# Designing a minibinder for a profilin-like protein

The target is a profilin-like protein, or one domain of it, from Thoracicalcarea.

Target sequence: MSWQDYITKQLLSTNLVKDALIAGADGAIWAQSKNLKSTKEELQPIIKGIKDGGGALTTSGVKFSGTKFIFLSGNAGKCIRAKKAKVGLHAAMTDKTVVVSLYEDPVQHGECAAVVEKFCDFLKGKNY

The starting design is a 65-residue minibinder with two helices: QTFEEFLEEMFQAFRRRIEYKFRQSGGNLTPADIEAELREFLRDHPDNFAYAIEKEAERLRRLHQ

Structure prediction before any mutation:
Amino acid sequence: MSWQDYITKQLLSTNLVKDALIAGADGAIWAQSKNLKSTKEELQPIIKGIKDGGGALTTSGVKFSGTKFIFLSGNAGKCIRAKKAKVGLHAAMTDKTVVVSLYEDPVQHGECAAVVEKFCDFLKGKNY
Amino acid sequence: QTFEEFLEEMFQAFRRRIEYKFRQSGGNLTPADIEAELREFLRDHPDNFAYAIEKEAERLRRLHQ
Repeated sequence: MSWQDYITKQLLSTNLVKDALIAGADGAIWAQSKNLKSTKEELQPIIKGIKDGGGALTTSGVKFSGTKFIFLSGNAGKCIRAKKAKVGLHAAMTDKTVVVSLYEDPVQHGECAAVVEKFCDFLKGKNY
Repeated sequence: QTFEEFLEEMFQAFRRRIEYKFRQSGGNLTPADIEAELREFLRDHPDNFAYAIEKEAERLRRLHQ
């Protein structure tokens, strides 16, 4: 199963994740859903912000796929949460990966985060 | 999300921004600095506020009906 297949079959198929991206912990993008236009340059600040629980993202915002989200909260080493109008962003890390996902009202953050966390647990079980 | 929940989220987001800036400044934030940061915070994220306000206006219209 490819990285693109993981996006389609484990994330998008839930209807709780609008868009998703999977990258290595260095920011190299392995797959992203059709409507995303993200770059390694955008992911570097996100990865740093996940590791430190927000940091500079609190002022710069979370720039992803050409737009800017307000940083809301983070759990250092694990994840961050951000929002732009009706679209929410949840980004989480495993040892070797970062998963960035978008959800949209009326989907709640917790619903999207639960899907992403389950996928991250699956990745950890594969030593990612 | 209710308007009250949105305002609480914005308060916490702003508080985190100010705490970060306080650390970066070496503990040097005055009341005037905090006011300026609040004005900048509101300008930085206009779509979030517009969306929440439109939803609250819609809710108020429904209560009037």

The target's site spans helical residues A56, T58 and T59, strand residues K68, I70 to S73, R81, K83 and K84, and loop residues G55, A85, K86 and D105. All structures are predicted, and the binding outcomes are computed from them rather than measured.

Edits are always to the binder, and each design is compared with the baseline, the best design so far.

## Design 1

K21 rests on target T59, while D47 and K55 form salt bridges with target K84 and D105. Is K21E/D47S/K55L predicted to enhance binding?

Result: No, predicted binding falls. E21 still meets T59, but both bridges disappear. Their loss probably outweighs a new one between binder D44 and target K68.

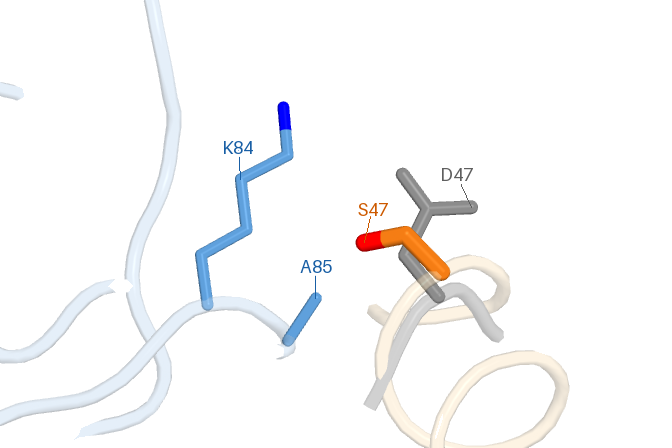
D47S near target K84 and A85, with the old side chain gray, the new one orange and target residues blue. These views use one predicted model apiece and draw its polar contacts as dashes; the text goes by what most predictions agree on, which may be fewer bonds.

## Design 2

In helix 2, H45 lies against target K68 and I70, and D47 pairs with target K84. Is H45A/D47E predicted to be the better binder?

Result: Yes, predicted better, and it becomes the baseline. A45 keeps I70, and E47 touches K84 without the bridge. Binder D44 pairs with K68, and binder A13 reaches target L72. Removing histidine may free K68, though neither edit is isolated.

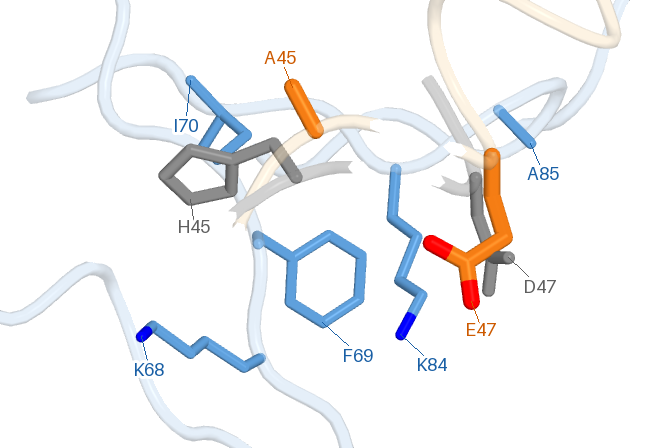
H45A and D47E near target K68, I70 and K84.

## Design 3

K21 touches target T59, and A50 has no stable partner. Can K21L/A50E out-bind the baseline in the model?

Result: No, they roughly tie. Leucine meets T59 as lysine did, and E50 finds no partner. The T59 contact apparently needs no charge.

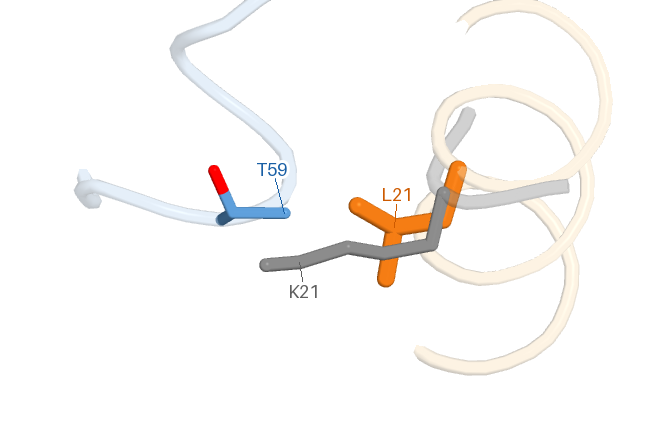
K21L beside target T59.

## Design 4

R16 hydrogen-bonds to the backbone of target L72 and lies against S73. K21 touches target T59, and L63 makes no lasting contact. Would R16L/K21L/L63A be expected to raise or lower binding?

Result: Neither; it likely stays level. L16 only grazes the target, L21 keeps T59, and A63 remains unengaged. Arginine's hydrogen bond seems dispensable.

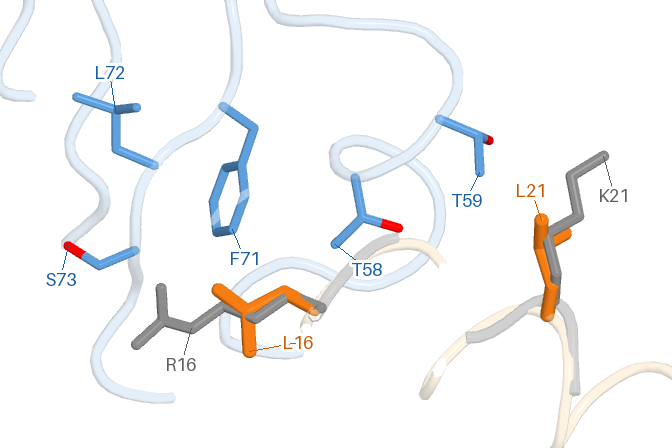
R16L and K21L near target T58, T59, F71, L72 and S73.

## Design 5

A45 touches target I70. N48 hydrogen-bonds to the backbone of target K83 and A85, and Y51 lies along target A85 and K86 while hydrogen-bonding to D105. Could A45I/N48F/Y51V boost predicted affinity?

Result: No, predicted affinity drops sharply. The model finds no reliable binding arrangement. Replacing two hydrogen-bonding side chains with nonpolar ones is a plausible cause.

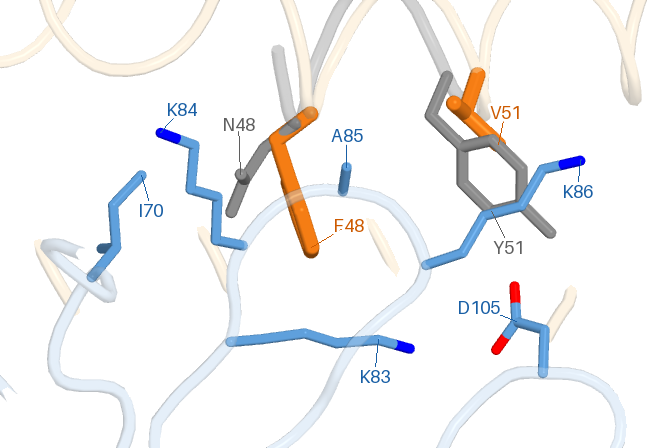
N48F and Y51V with target I70, K83 to K86 and D105.

## Design 6

R16 bonds to the target backbone at L72, and N48 at K83 and A85. What would you expect R16Q/N48L to do to binding?

Result: Probably weaken it. Q16 preserves its bond, but L48 only leans on K83 and A85, and binder F41 and E47 lose contacts. Leucine's inability to hydrogen-bond through its side chain is the likelier cause.

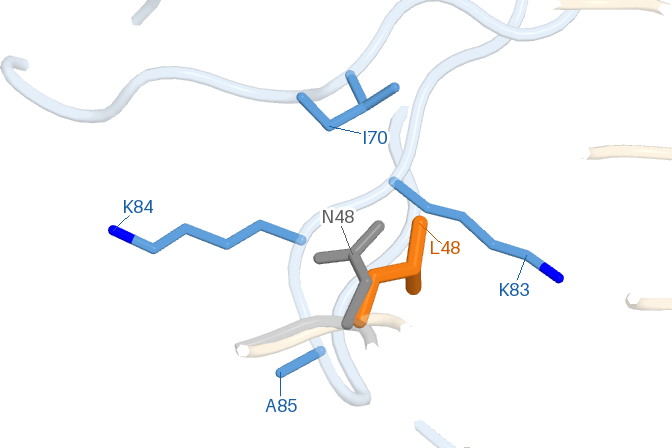
N48L near target I70, K83, K84 and A85.

## Design 7

R16 contacts target L72 and S73, Y20 covers target G55 and A56, and Y51 spans target A85, K86 and D105. Is R16M/Y20H/Y51N predicted to enhance binding?

Result: No, predicted binding falls. M16 meets target F71, H20 keeps its partners, and N51 still bonds to D105. However, binder Q1 and E9 lose target K83, and binder K55 comes close to that like charge. The smaller replacements for tyrosine may let the binder shift.

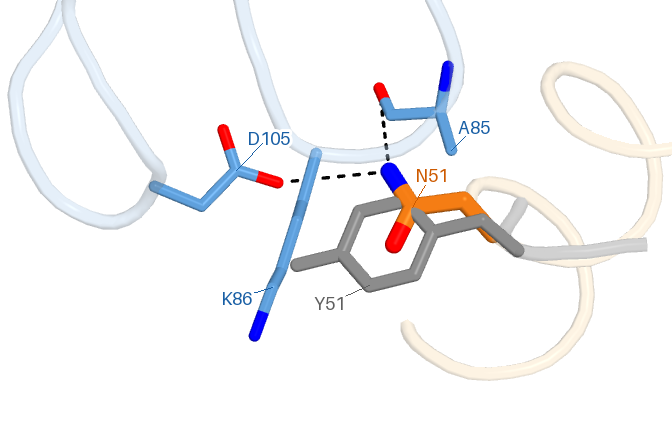
Y51N beside target A85, K86 and D105.

## Design 8

R16 contacts target L72 and S73, and E47 rests on target K84. Is R16M/E47S predicted to be the better binder?

Result: No, predicted comparable. M16 settles against target F71 and L72, while S47 only brushes K84. Nonpolar contact may substitute for arginine's bond, and serine seems tolerable at 47.

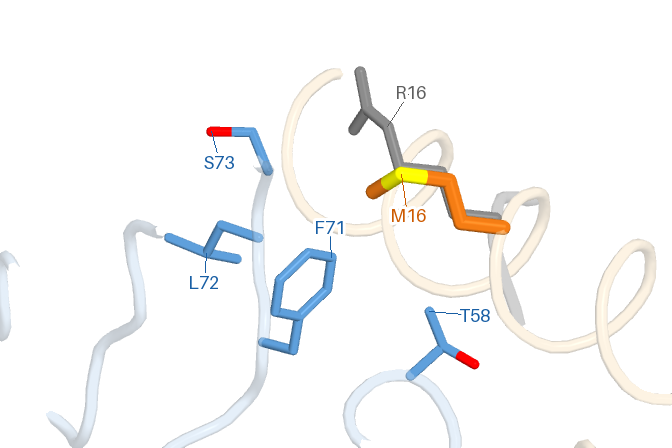
R16M near target T58, F71, L72 and S73.

## Design 9

Y20 covers target G55 and A56, and N48 bonds to the backbone of target K83 and A85. Can Y20R/N48D out-bind the baseline in the model?

Result: No, it falls short. R20 adds a bond to G55's backbone, and D48 pairs with target K84 but loses the K83 bond. Aspartate lacks asparagine's hydrogen-bond donor, which may matter more than the added salt bridge.

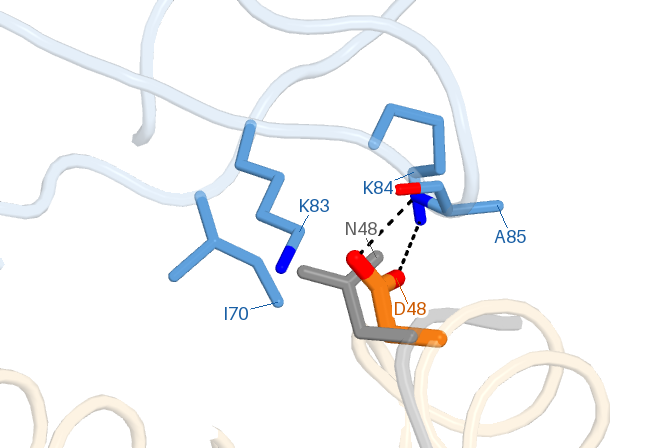
N48D near target I70, K83, K84 and A85.

## Design 10

A45 touches target I70, while N48 and Y51 hold the target's K83 to K86 stretch and D105. Would A45H/N48D/Y51V be expected to raise or lower binding?

Result: Lower it greatly, most likely. H45 keeps I70, but D48 loses K83, V51 has no stable partner, and binder K55 releases D105. Valine is probably too short to replace tyrosine.

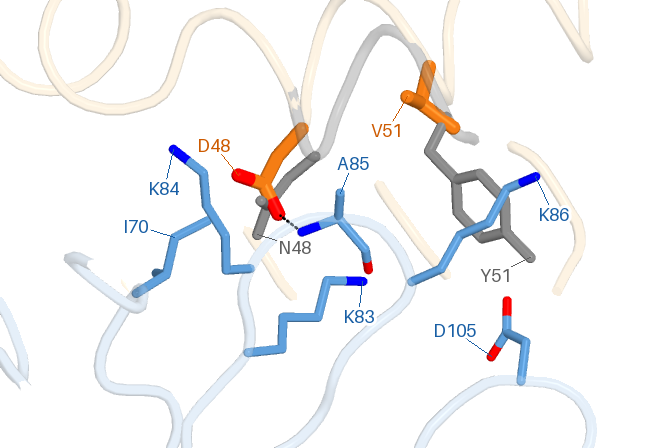
N48D and Y51V with target I70, K83 to K86 and D105.

## Design 11

R16 contacts target L72 and S73, while F11 in helix 1 and P46 in helix 2 have no stable target contacts. Could F11A/R16L/P46A boost predicted affinity?

Result: Yes, it likely does, and this becomes the baseline, retaining A45 and E47. L16 lies against target F71, and neither new alanine engages the target. Because R16L also appears in the tied design 4, the alanines may contribute indirectly, perhaps by replacing a helix-disrupting proline.

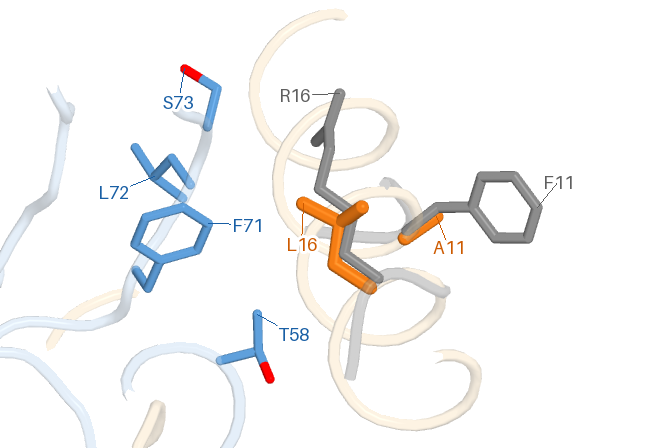
R16L and F11A, with target T58, F71, L72 and S73.

## Design 12

L16 rests on target F71, and A45 on target I70. What would you expect L16A/A45P to do to binding?

Result: Probably weaken it greatly. A16 hardly reaches F71, and although P45 keeps I70, binder E47 loses its packing against target K84. Lost nonpolar contact and a proline distorting helix 2 could both contribute.

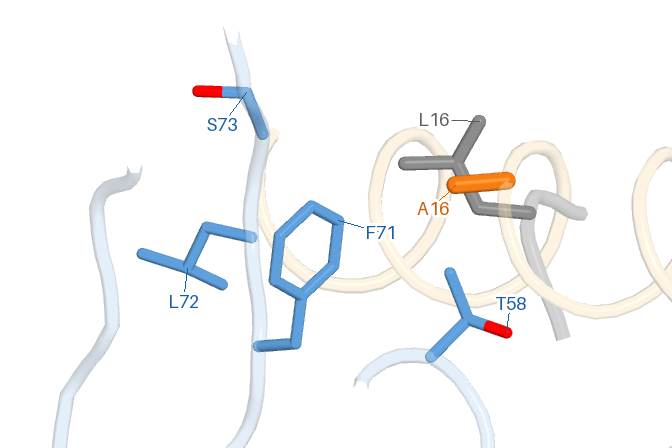
L16A near target T58, F71, L72 and S73.

## Design 13

D44 pairs with target K68, N48 bonds to the backbone of target K83 and A85, and Y51 bonds to target D105. Is D44Y/N48W/Y51D predicted to enhance binding?

Result: No, predicted binding falls steeply. Y44 and W48 crowd around target I70, D51 has no partner, and helix 1 loses several contacts. The rings may displace the binder, and D105 may repel aspartate.

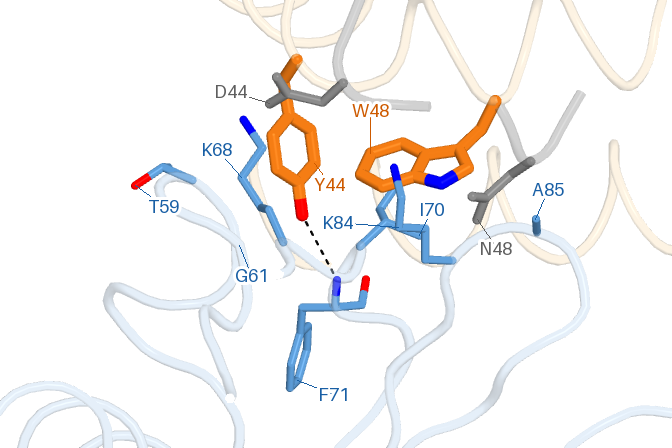
D44Y and N48W near target K68, I70, F71, K84 and A85.

## Design 14

E9 forms salt bridges with target R81 and K83, E47 now forms one with K84, and Y51 bonds to target D105. Is E9R/E47Q/Y51F predicted to be the better binder?

Result: No, predicted far worse. No dependable complex emerges. Arginine would face two positive residues, glutamine cannot form a salt bridge, and phenylalanine lacks the hydroxyl for D105. Any of these could contribute.

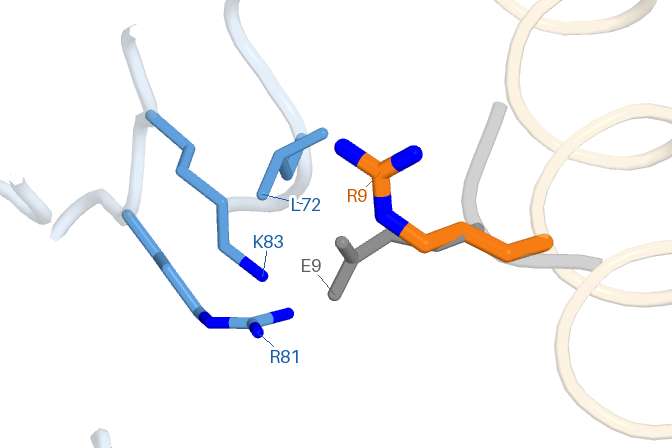
E9R overlaid on the baseline's pose, with target L72, R81 and K83.

## Design 15

R17 lies across target T58 and T59, and N48 bonds to the backbone of target K83 and A85. Can R17V/N48M out-bind the baseline in the model?

Result: No, it falls far short. V17 reaches only T59, M48 touches more residues but makes no hydrogen bonds, and binder Q1 and E9 lose K83. Extra nonpolar contact seems a poor substitute for asparagine's bonds.

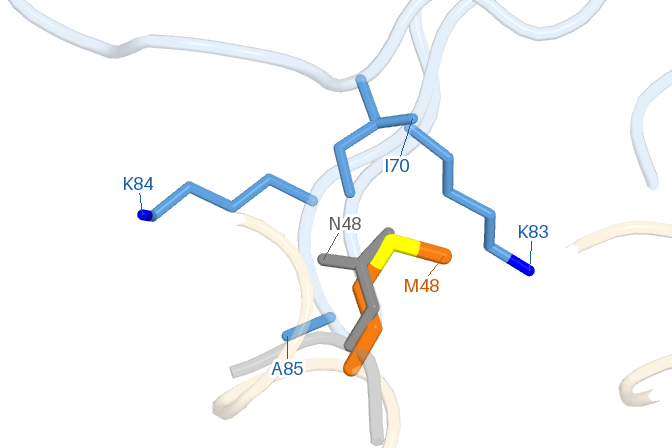
N48M near target I70, K83, K84 and A85.

## Design 16

Y20 covers target G55 and A56, F41 grazes target I70, and E47 pairs with target K84. Would Y20W/F41V/E47R be expected to raise or lower binding?

Result: Lower it sharply, most likely. The binder's placement becomes uncertain, so contacts cannot explain the drop. Repulsion between R47 and K84 is plausible, as is a poor fit for tryptophan.

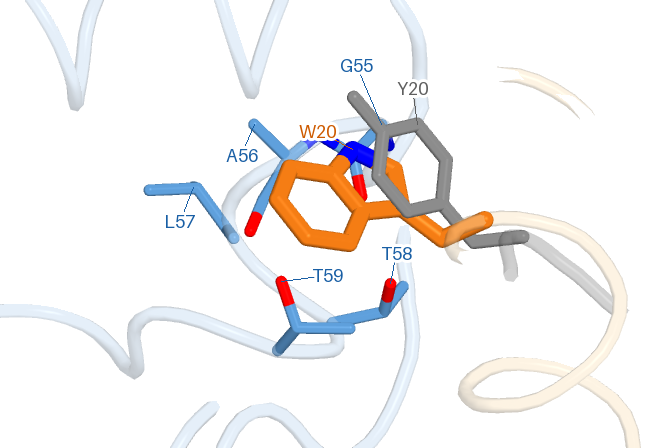
Y20W overlaid on the baseline's pose, with target G55 to T59.

## Design 17

A13 skims target I70, F71 and L72, and E47 pairs with target K84. Could A13L/E47V boost predicted affinity?

Result: No, it likely reduces it greatly. L13 presses on I70 and F71, but binder L16 loses F71, and binder Q1 and E9 lose target K83. V47 touches K84 without a bridge. Since an earlier design tolerates serine at 47, leucine wedging helix 1 away is the stronger suspect.

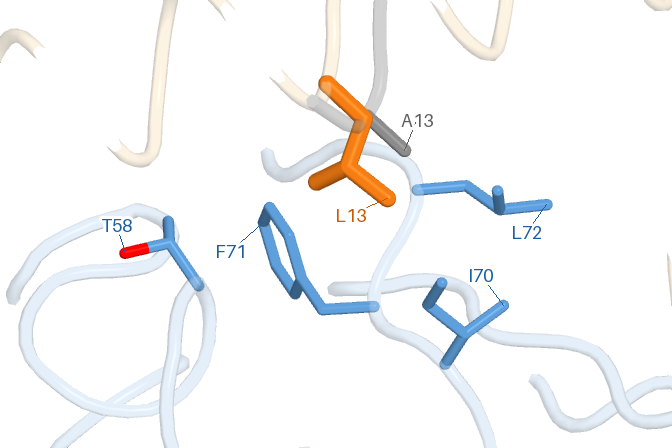
A13L near target T58, I70, F71 and L72.

## Design 18

L16 meets target F71, R17 spans target T58 and T59, and Y51 bonds to target D105. What would you expect L16M/R17I/Y51L to do to binding?

Result: Probably weaken it. M16 broadens its contacts, but I17 loses T58, and L51 keeps only target A85 and K86. Those losses, and a looser hold on target K83, probably dominate.

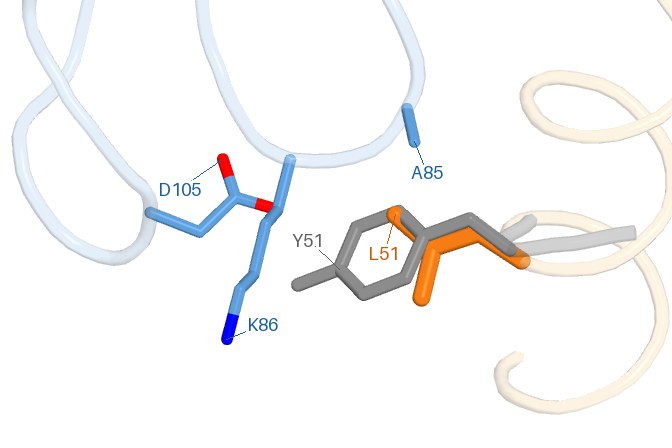
Y51L with target A85, K86 and D105.

## Design 19

R17 spans target T58 and T59, N48 bonds to the backbone of target K83 and A85, and Y51 bonds to target D105. Is R17A/N48S/Y51W predicted to enhance binding?

Result: No, predicted binding falls. A17 scarcely reaches the threonines, S48 bonds only to A85, and W51 touches D105 without bonding. Each edit gives up something, so the cost may be shared.

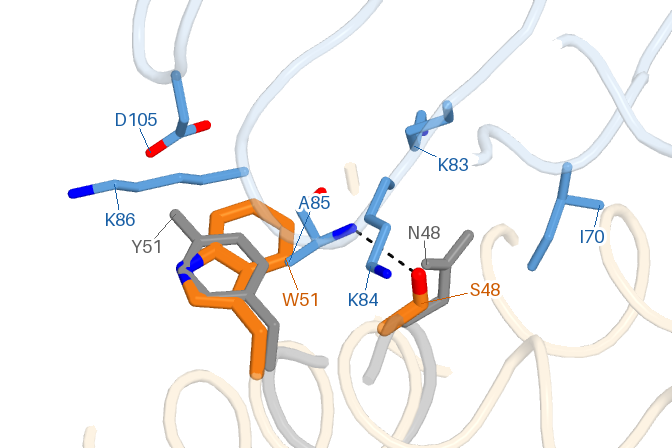
Y51W and N48S with target I70, K83 to K86 and D105.

## What this target wants

Design 11 is best overall, carrying F11A, R16L, H45A, P46A and D47E. It is predicted to bind far better than the start, with a confidently modelled interface.

Final sequence: QTFEEFLEEMAQAFRLRIEYKFRQSGGNLTPADIEAELREFLRDAAENFAYAIEKEAERLRRLHQ

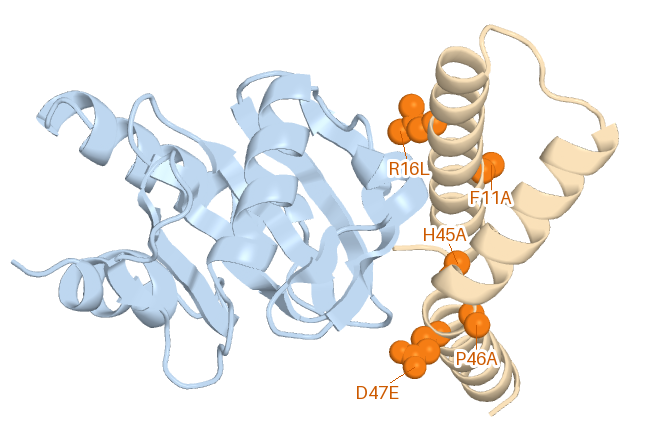
The final complex, with the target pale blue, the binder pale orange and changed side chains as orange spheres.

On helix 2, the predictions favor N48, whose amide bonds to the target backbone at K83 and A85, and Y51, whose ring covers target A85 and K86 while its hydroxyl reaches D105. Every design replacing either fares worse, though always alongside other edits. The predictions also favor alanine at 45 against target I70, and complementary charges: binder E9 for R81 and K83, D44 for K68, E47 for K84, and K55 for D105.

On helix 1, they favor a small residue at 13, leucine at 16 against target F71, a long side chain at 17 across target T58 and T59, and tyrosine at 20 over target G55 and A56. Position 21 appears to accept lysine or leucine.

They argue against positive charges facing the target's lysines and R81, proline in helix 2, added bulk at 13 or 48, and trading hydrogen bonds at 48 and 51 for nonpolar contact.